Researcher: A tryptophan, the only one in the protein, sits in a mostly helical site on our target, a MarR family DNA-binding transcriptional regulator from Rhodospirillales.

The target sequence is: MARAPLKSPVPLVDGQQDPLALDHFVPYRVSVLSNIISRSVAQLYASQFELTIPEWRVMVVLGQEEAIGETMCANSVAMRTAMDKVQVSRAVSRMLQAGLIDRAIDRDDRRRSVLRLTEKGHQVYAEIVPAALKYEAELLATLSDEQRDSLNNLISVLTTAARDLESAVLGRRARAVVRDEE

The starting minibinder, 67 residues long, is: SDEEYRAAVRRRIWYLRVFGKGNPEAKKMAEEIEGRVKAGEAAKDIVEDYKPDYTALIKELSARLLV

The predicted pose of the binder on its target:
């Protein structure tokens, strides 16, 4: 009987015999891997450039868009990084103040502003990225090309599935609120 | 502005060399762009002349990493 065994007369040995142990729960395993990778990558920039993880993520997204000739507004940055808007707003504000990014007028809609790396921001980005790519190459070193392709595909599939599940939950909550107000 | 175009040229060379490391087409394009810069050509002309080829190449390099 698993119901209420923890902090009860017969406590389970933590994680040892539980078939739902976090070692088998994919979301937890992905979170642990993400935390390890994020801490390792942060060693490349935190002390030398005084960047936080959210600031680095903003920088990465802006650099990737610049690479393909695009720019993006703050809302798009939040969607791309999967960060909440408060985290993005704080990171953007600090980076603007540090002169790492600036605002530019959208060339296709002059009423809108977009974010981009400044020359200073790009210099910082350019110093970190080669080391970050080397870390990635070392992380993936034991994988074949086929395994790397499969991994990238699975990450994409799961990212889409997770976003769809989140949207479905939010859609059901929005419809429930509208129904209650009618 | 001309300064924005010069920055774009420099950044594209960087993206070609870093993301295209080990890719002969990326290396060739970076060298061609650098040569045109040394010859004194306007950055705007370089950016516009290479824009479709550069964009396609960088997107192709990124797609291979995702597949």
């Amino acid at each position: 009987m698993a119901r209420a065994p923890l902090k009860s007369p017969v406590p389970l040995v933590d994680g040892q015999q539980d078939p739902l142990a976090l070692d088998h729960f994919v979301p937890y395993r992905v979170s642990v891997l993400s935390n390890i990778i994020s801490r390792s990558v942060a060693q490349l920039y935190a002390s030398q450039f005084e960047l936080t993880i959210p600031e680095w993520r903003v920088m990465v997204v802006l650099g990737q868009e610049e690479a393909i000739g695009e720019t993006m507004c703050a809302n798009s940055v939040a969607m791309r990084t999967a960060m909440d808007k408060v985290q993005v707003s704080r990171a953007v504000s600090r980076m603007l103040q540090a002169g790492l990014i600036d605002r530019a007028i959208d060339r296709d809609d002059r009423r809108r502003s977009v974010l981009r790396l400044t020359e200073k921001g790009h210099q910082v980005y350019a110093e970190i990225v080669p080391a970050a790519l080397k870390y990635e190459a070392e992380l993936l070193a034991t994988l074949s090309d086929e395994q790397r392709d499969s991994l990238n595909n699975l990450i994409s599939v799961l990212t889409t599935a997770a976003r769809d599940l989140e949207s479905a939950v939010l859609g059901r909550r929005a419809r429930a609120v509208v129904r209650d107000e009618e | 502005s001309d300064e924005e175009y010069r920055a774009a040229v420099r950044r594209r060379i960087w993206y070609l060399r870093v993301f295209g490391k080990g890719n002969p087409e990326a290396k060739k394009m970076a060298e061609e762009i650098e040569g045109r810069v040394k010859a004194g050509e306007a950055a705007k002309d370089i950016v516009e002349d290479y824009k479709p080829d550069y964009t396609a190449l960088i997107k192709e390099l990124s797609a291979r990493l995702l597949v």

Modeller: All structures and binding effects here are predictions from computed interfaces, not measurements. At the start, the binder's first helix presents Arg11, Trp14 and Tyr15 to the target. On its third helix, Tyr54 hydrogen-bonds to the backbone of target Ala67, while Ile58 and Lys59 rest against target Ile68.

Researcher: Each step substitutes binder residues in the baseline, the best design so far. How would Trp14→Leu with Val67→Leu change the interaction?

Modeller: It is predicted to weaken it. Trp14 lies across target Tyr125, Ala126, Val129 and Pro130, while Val67, at the binder's tip, has no stable contact. The variant has no reliable placement. Leucine may be too small to cover that nonpolar patch, though the two substitutions can't be separated.

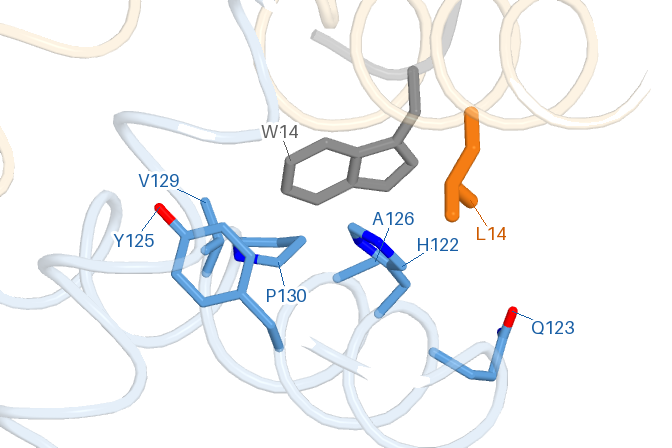
Trp14→Leu near target Tyr125, Ala126, Val129 and Pro130, with the old side chain gray, the new one orange and target residues blue. Each close-up shows one of several predicted models, with close polar atoms joined by dashes; the text counts only contacts that most of the models share.

Researcher: Does Trp14→Lys with Arg64→Lys raise, lower or preserve binding?

Modeller: It lowers predicted binding sharply, and the pose becomes uncertain. Binder Arg64, on the third helix, has no regular partner, so the likelier cause is trading Trp14's broad ring for a flexible, charged chain beside nonpolar residues.

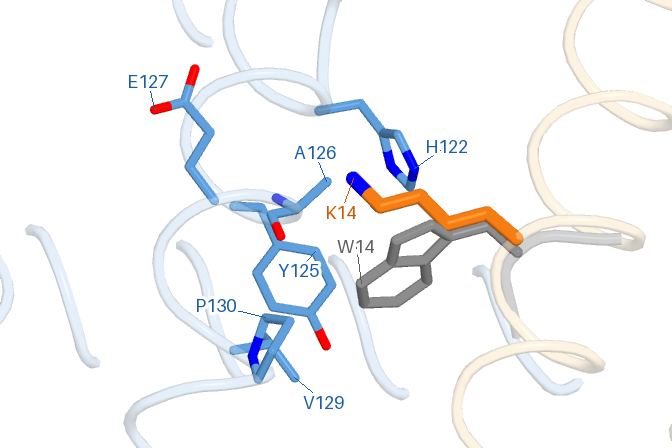
Trp14→Lys, overlaid on the earlier pose, near target Tyr125, Val129 and Pro130.

Researcher: Does Glu4→Asp with Arg11→Gln outperform the baseline?

Modeller: No, it is predicted to fall far short. Glu4, early in the first helix, is off the interface. Arg11 lies against target Glu66 and His122 and forms a salt bridge with the glutamate, which neutral glutamine cannot do. No dependable pose emerges to show what remains.

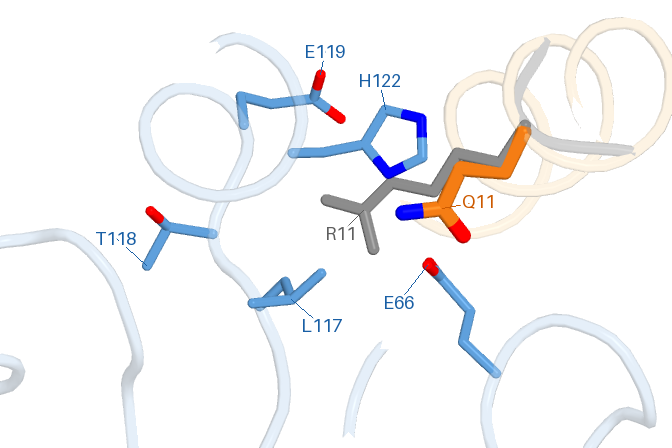
Arg11→Gln, overlaid on the earlier pose, near target Glu66 and His122.

Researcher: How does Ala7→Asn with Val67→Lys change affinity?

Modeller: It probably lowers it greatly, with no clear placement in the prediction. Neither original residue touches the target consistently, so contacts don't explain this. Asparagine favors helices less than alanine and might unsettle the first one.

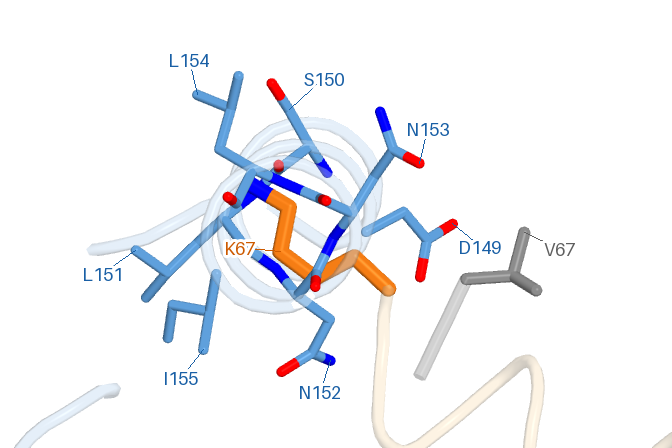
Val67→Lys, overlaid on the earlier pose, near target residues Asp149 to Ile155.

Researcher: Is Arg11→Gln with Val67→Ser an upgrade?

Modeller: No, a large predicted downgrade, again without a settled pose. Val67 has no steady contact to lose. Glutamine at 11 has now fared badly with different companions, which suggests that arginine's reach or charge helps at target Glu66, although it is never changed alone.

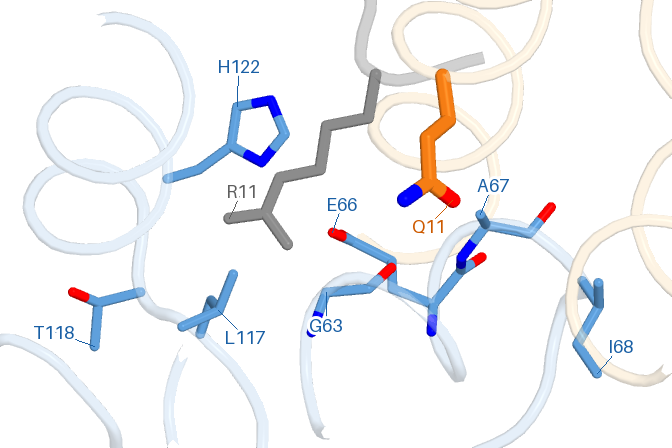
Arg11→Gln, overlaid on the earlier pose, near target Glu66, Ala67 and His122.

Researcher: What is the net effect of Phe19→Tyr with Leu65→Asn?

Modeller: Essentially none on predicted binding. Phe19, on the first helix, only grazes target Ala67, Tyr125, Val129 and Leu133. Tyrosine's hydroxyl adds a hydrogen bond to Tyr125, but binder Trp14 loses touch with target Pro130, perhaps offsetting it. Position 65, ending the third helix, has no lasting contact either way.

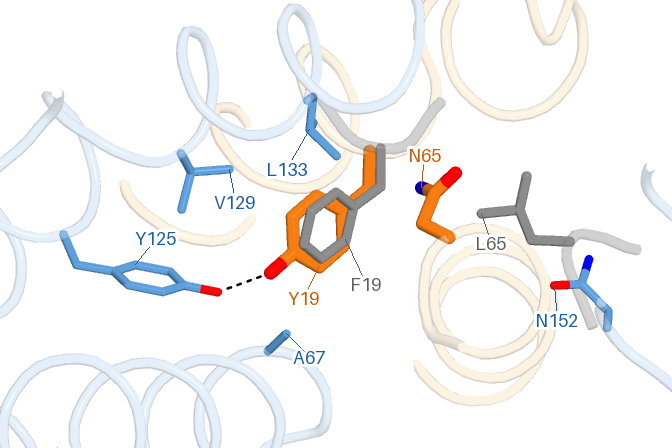
Phe19→Tyr and Leu65→Asn, with target Ala67, Tyr125, Val129 and Leu133.

Researcher: How would Arg10→Glu with Glu31→Arg change the interaction?

Modeller: It is expected to weaken it severely, leaving the pose unresolved. These residues, on the first and second helices, hold no steady target contact, so the interface offers no direct explanation. Reversing their charges might disturb the binder's own electrostatics.

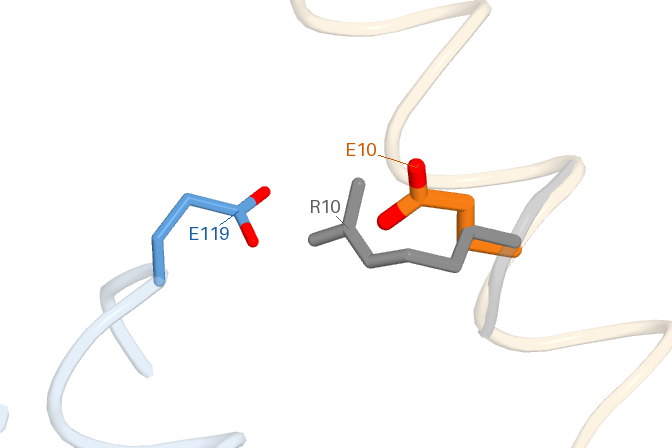
Arg10→Glu, overlaid on the earlier pose, near target Glu119.

Researcher: Does Phe19→Met with Gly22→Val raise, lower or preserve binding?

Modeller: It raises predicted binding substantially, and this becomes the baseline. Met19 settles against target Leu133, which phenylalanine only brushed. Gly22 had no stable contact, whereas Val22 meets target Pro130, Leu133 and Lys134. A flexible methionine and a compact valine plausibly extend the first helix's hydrophobic face, though neither can claim sole credit.

The pose also shifts. Binder Val18 gains target Tyr125, and Trp14 exchanges target Val129 for His122. Arg11 gives up His122 and its salt bridge, and hydrogen-bonds to the backbone of Glu66 instead, so that bridge appears dispensable in this arrangement.

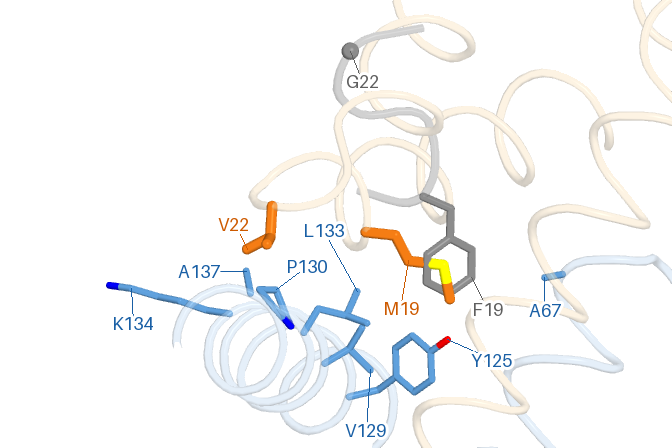
Phe19→Met and Gly22→Val, with target Pro130, Leu133 and Lys134.

Researcher: Does Trp14→Arg with Ser62→Thr beat the new baseline?

Modeller: No, it is predicted to bind far more weakly. Trp14 covers target His122, Tyr125 and Ala126. Arginine keeps only His122 of those, hydrogen-bonding to it and forming a salt bridge with target Glu119. On the third helix, Thr62 keeps serine's contact with target Gln64 and adds a hydrogen bond.

Elsewhere, binder Tyr15 gains target His122 and binder Arg64 gains target Leu133, but Val18 loses Tyr125, Met19 loses Leu133 and Val22 loses Lys134. The new polar bonds apparently can't repay the lost packing.

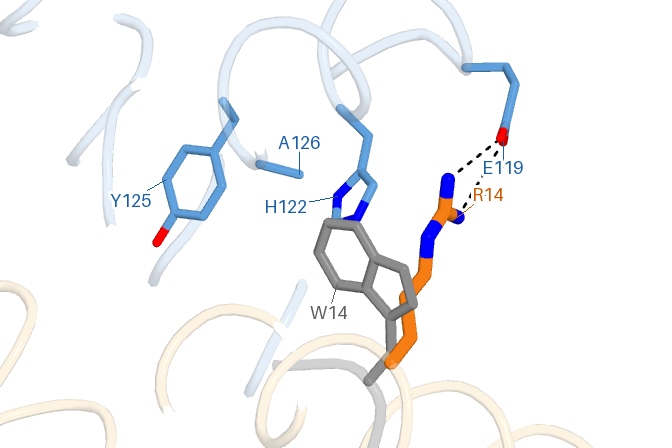
Trp14→Arg, with target Glu119, His122, Tyr125 and Ala126.

Researcher: How does Tyr15→Ser with Val67→Ile change affinity?

Modeller: It probably lowers it steeply, and the predicted placement becomes unreliable. Tyr15 fits against target Gly63, Glu66, Ala67 and Tyr125 and hydrogen-bonds to Glu66. Serine has a hydroxyl but lacks the ring's reach and surface. Binder Val67 now touches target Val41 and bonds through its backbone to target Arg57, so that substitution could contribute, though it is chemically milder.

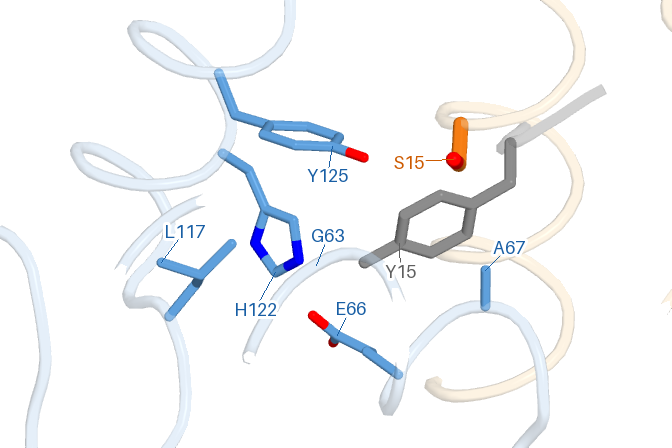
Tyr15→Ser, with target Gly63, Glu66, Ala67 and Tyr125.

Researcher: Is Tyr15→His with Thr55→Ile an upgrade?

Modeller: More of a predicted sidegrade, so the baseline stays. His15 retains packing with target Gly63, Ala67 and Tyr125 and the hydrogen bond to Glu66, suggesting that a polar ring can do tyrosine's job. On the third helix, Ile55 sits against target Ile68, which threonine only skimmed. Binder Arg64 gains target Leu133, while Val18 loses target Tyr125.

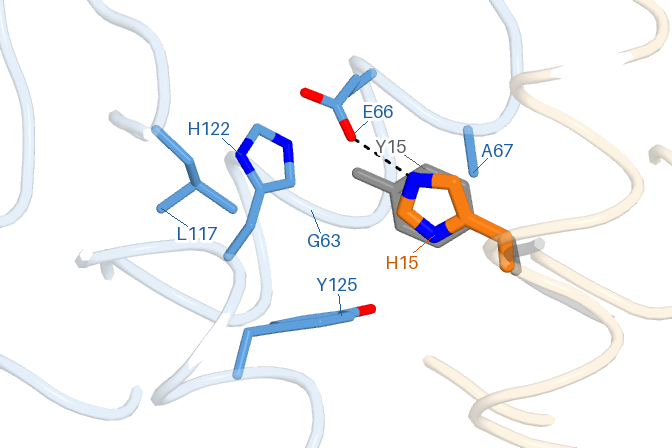
Tyr15→His, with target Gly63, Glu66, Ala67 and Tyr125.

Researcher: What is the net effect of Ala8→Ser with Asp53→Ala?

Modeller: A net gain in predicted binding, and both substitutions are carried forward. Neither position engages the target before or after, so contacts don't account for it. Alanine may stabilize the third helix better than aspartate, but the first-helix serine could also matter.

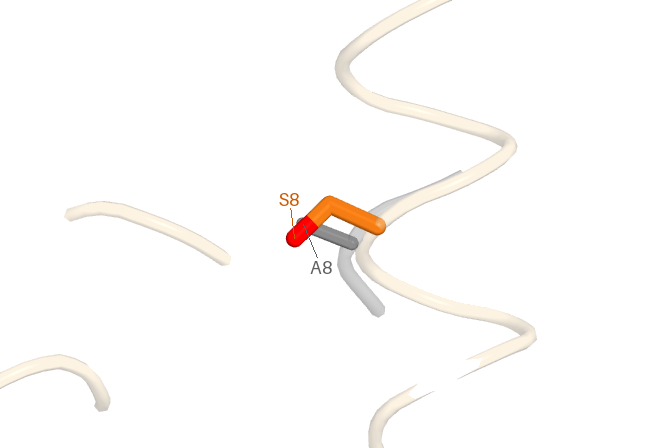
Ala8→Ser, with no target residue close enough to be drawn.

Researcher: How would Lys59→Phe with Arg64→Ile change the interaction?

Modeller: It likely wouldn't change predicted binding, and the baseline stands. Phe59 leans on target Gln64 and Ile68, which lysine scarcely reached. Ile64 keeps arginine's contact with target Glu136 and adds Leu133, and binder Tyr15 gains a hydrogen bond to the backbone of target Gly63. These third-helix positions seem to tolerate hydrophobic side chains without profiting from them.

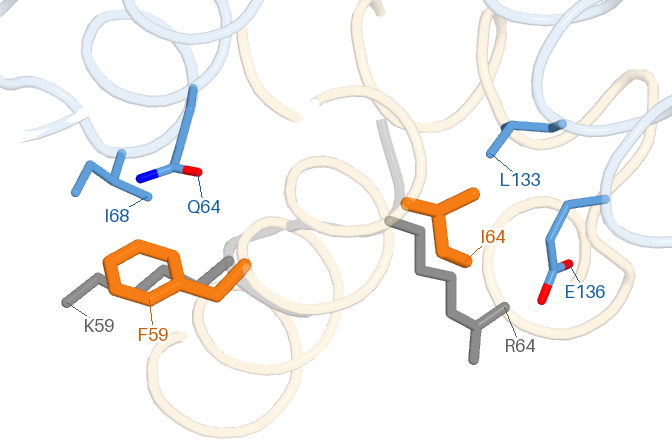
Lys59→Phe and Arg64→Ile, with target Gln64, Ile68, Leu133 and Glu136.

Researcher: Does Leu65→Lys with Val67→Ala raise, lower or preserve binding?

Modeller: It lowers predicted binding drastically. In this baseline, Leu65 nestles among target Trp56, Val60, Val129, Ala132 and Leu133, with a backbone hydrogen bond to Trp56. Lysine loses all that and just brushes target Glu136, presumably because burying a charge there is costly. Asparagine was tolerated earlier, but position 65 wasn't engaged then.

The tail rearranges. Ala67's backbone bonds to target Trp56, whereas valine's bonded to Arg57, and binder Leu66 moves onto target Val129 and Leu133. Meanwhile Trp14 loses target Ala126, and Tyr15 loses target Gly63 and its hydrogen bond to Glu66.

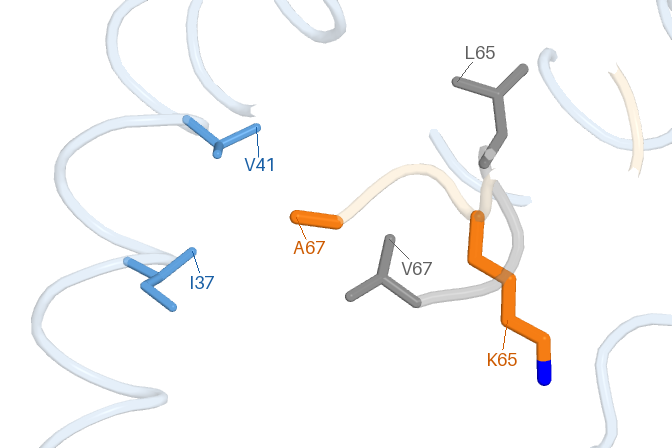
Leu65→Lys and Val67→Ala, with the old binder overlaid on the new pose, near target Ile37 and Val41.

Researcher: Does Leu65→Met with Val67→Trp outperform the baseline?

Modeller: No, predicted binding is on par, so neither is kept. Met65 preserves leucine's pocket contacts and backbone bond, consistent with a preference for a nonpolar chain there. Trp67 keeps the backbone bond to target Arg57 and adds packing with target Val41 and Ala132, while binder Lys59 gains target Gln64, all without evident benefit.

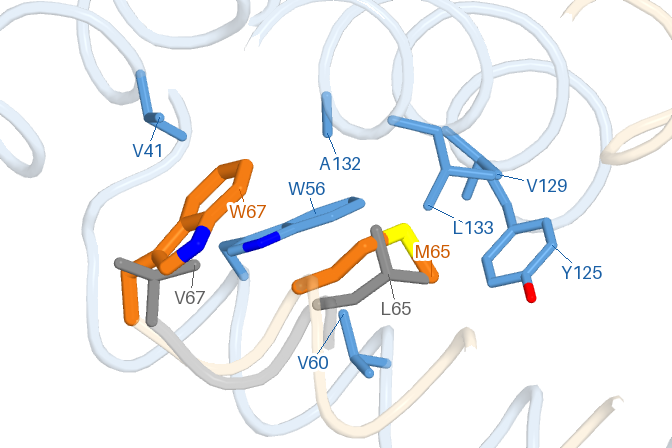
Leu65→Met and Val67→Trp, with target Val41, Trp56, Val60, Ala132 and Leu133.

Researcher: Which design comes out best overall?

Modeller: The one carrying Ala8→Ser, Phe19→Met, Gly22→Val and Asp53→Ala. Its modelled interface is confident, and it is predicted to bind far better than the start.

Its sequence is: SDEEYRASVRRRIWYLRVMGKVNPEAKKMAEEIEGRVKAGEAAKDIVEDYKPAYTALIKELSARLLV

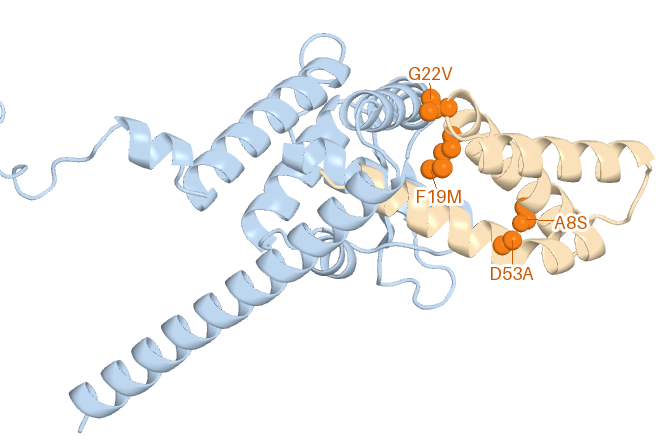
The final complex, with the target pale blue, the binder pale orange and side chains that differ from the start as orange spheres.

Researcher: What does this target want from a binder?

Modeller: Since the substitutions come in pairs, individual preferences are inferences. The predictions favor a long hydrophobic face on the first helix, with Trp14, Val18, Met19 and Val22 covering the target from His122 to Lys134. Beside it, they favor arginine at 11 and a hydrogen-bonding ring, tyrosine or histidine, at 15, both addressing target Glu66.

On the third helix, Tyr54, Thr55 and Ile58 cover target Ile68 and its neighbours, and leucine or methionine at 65 fills the pocket by target Trp56. In the tail, Leu66 rests on target Arg57, Val60 and Val61, and residue 67 bonds to Arg57 through its backbone.

The predictions argue against charged residues at 14 or in the Trp56 pocket, against shrinking 14 or 15, and against glutamine at 11. Extra hydrophobic bulk at 55, 59 or 67 shows no clear return, and even residues away from the interface deserve care, as the charge swap at 10 and 31 suggests.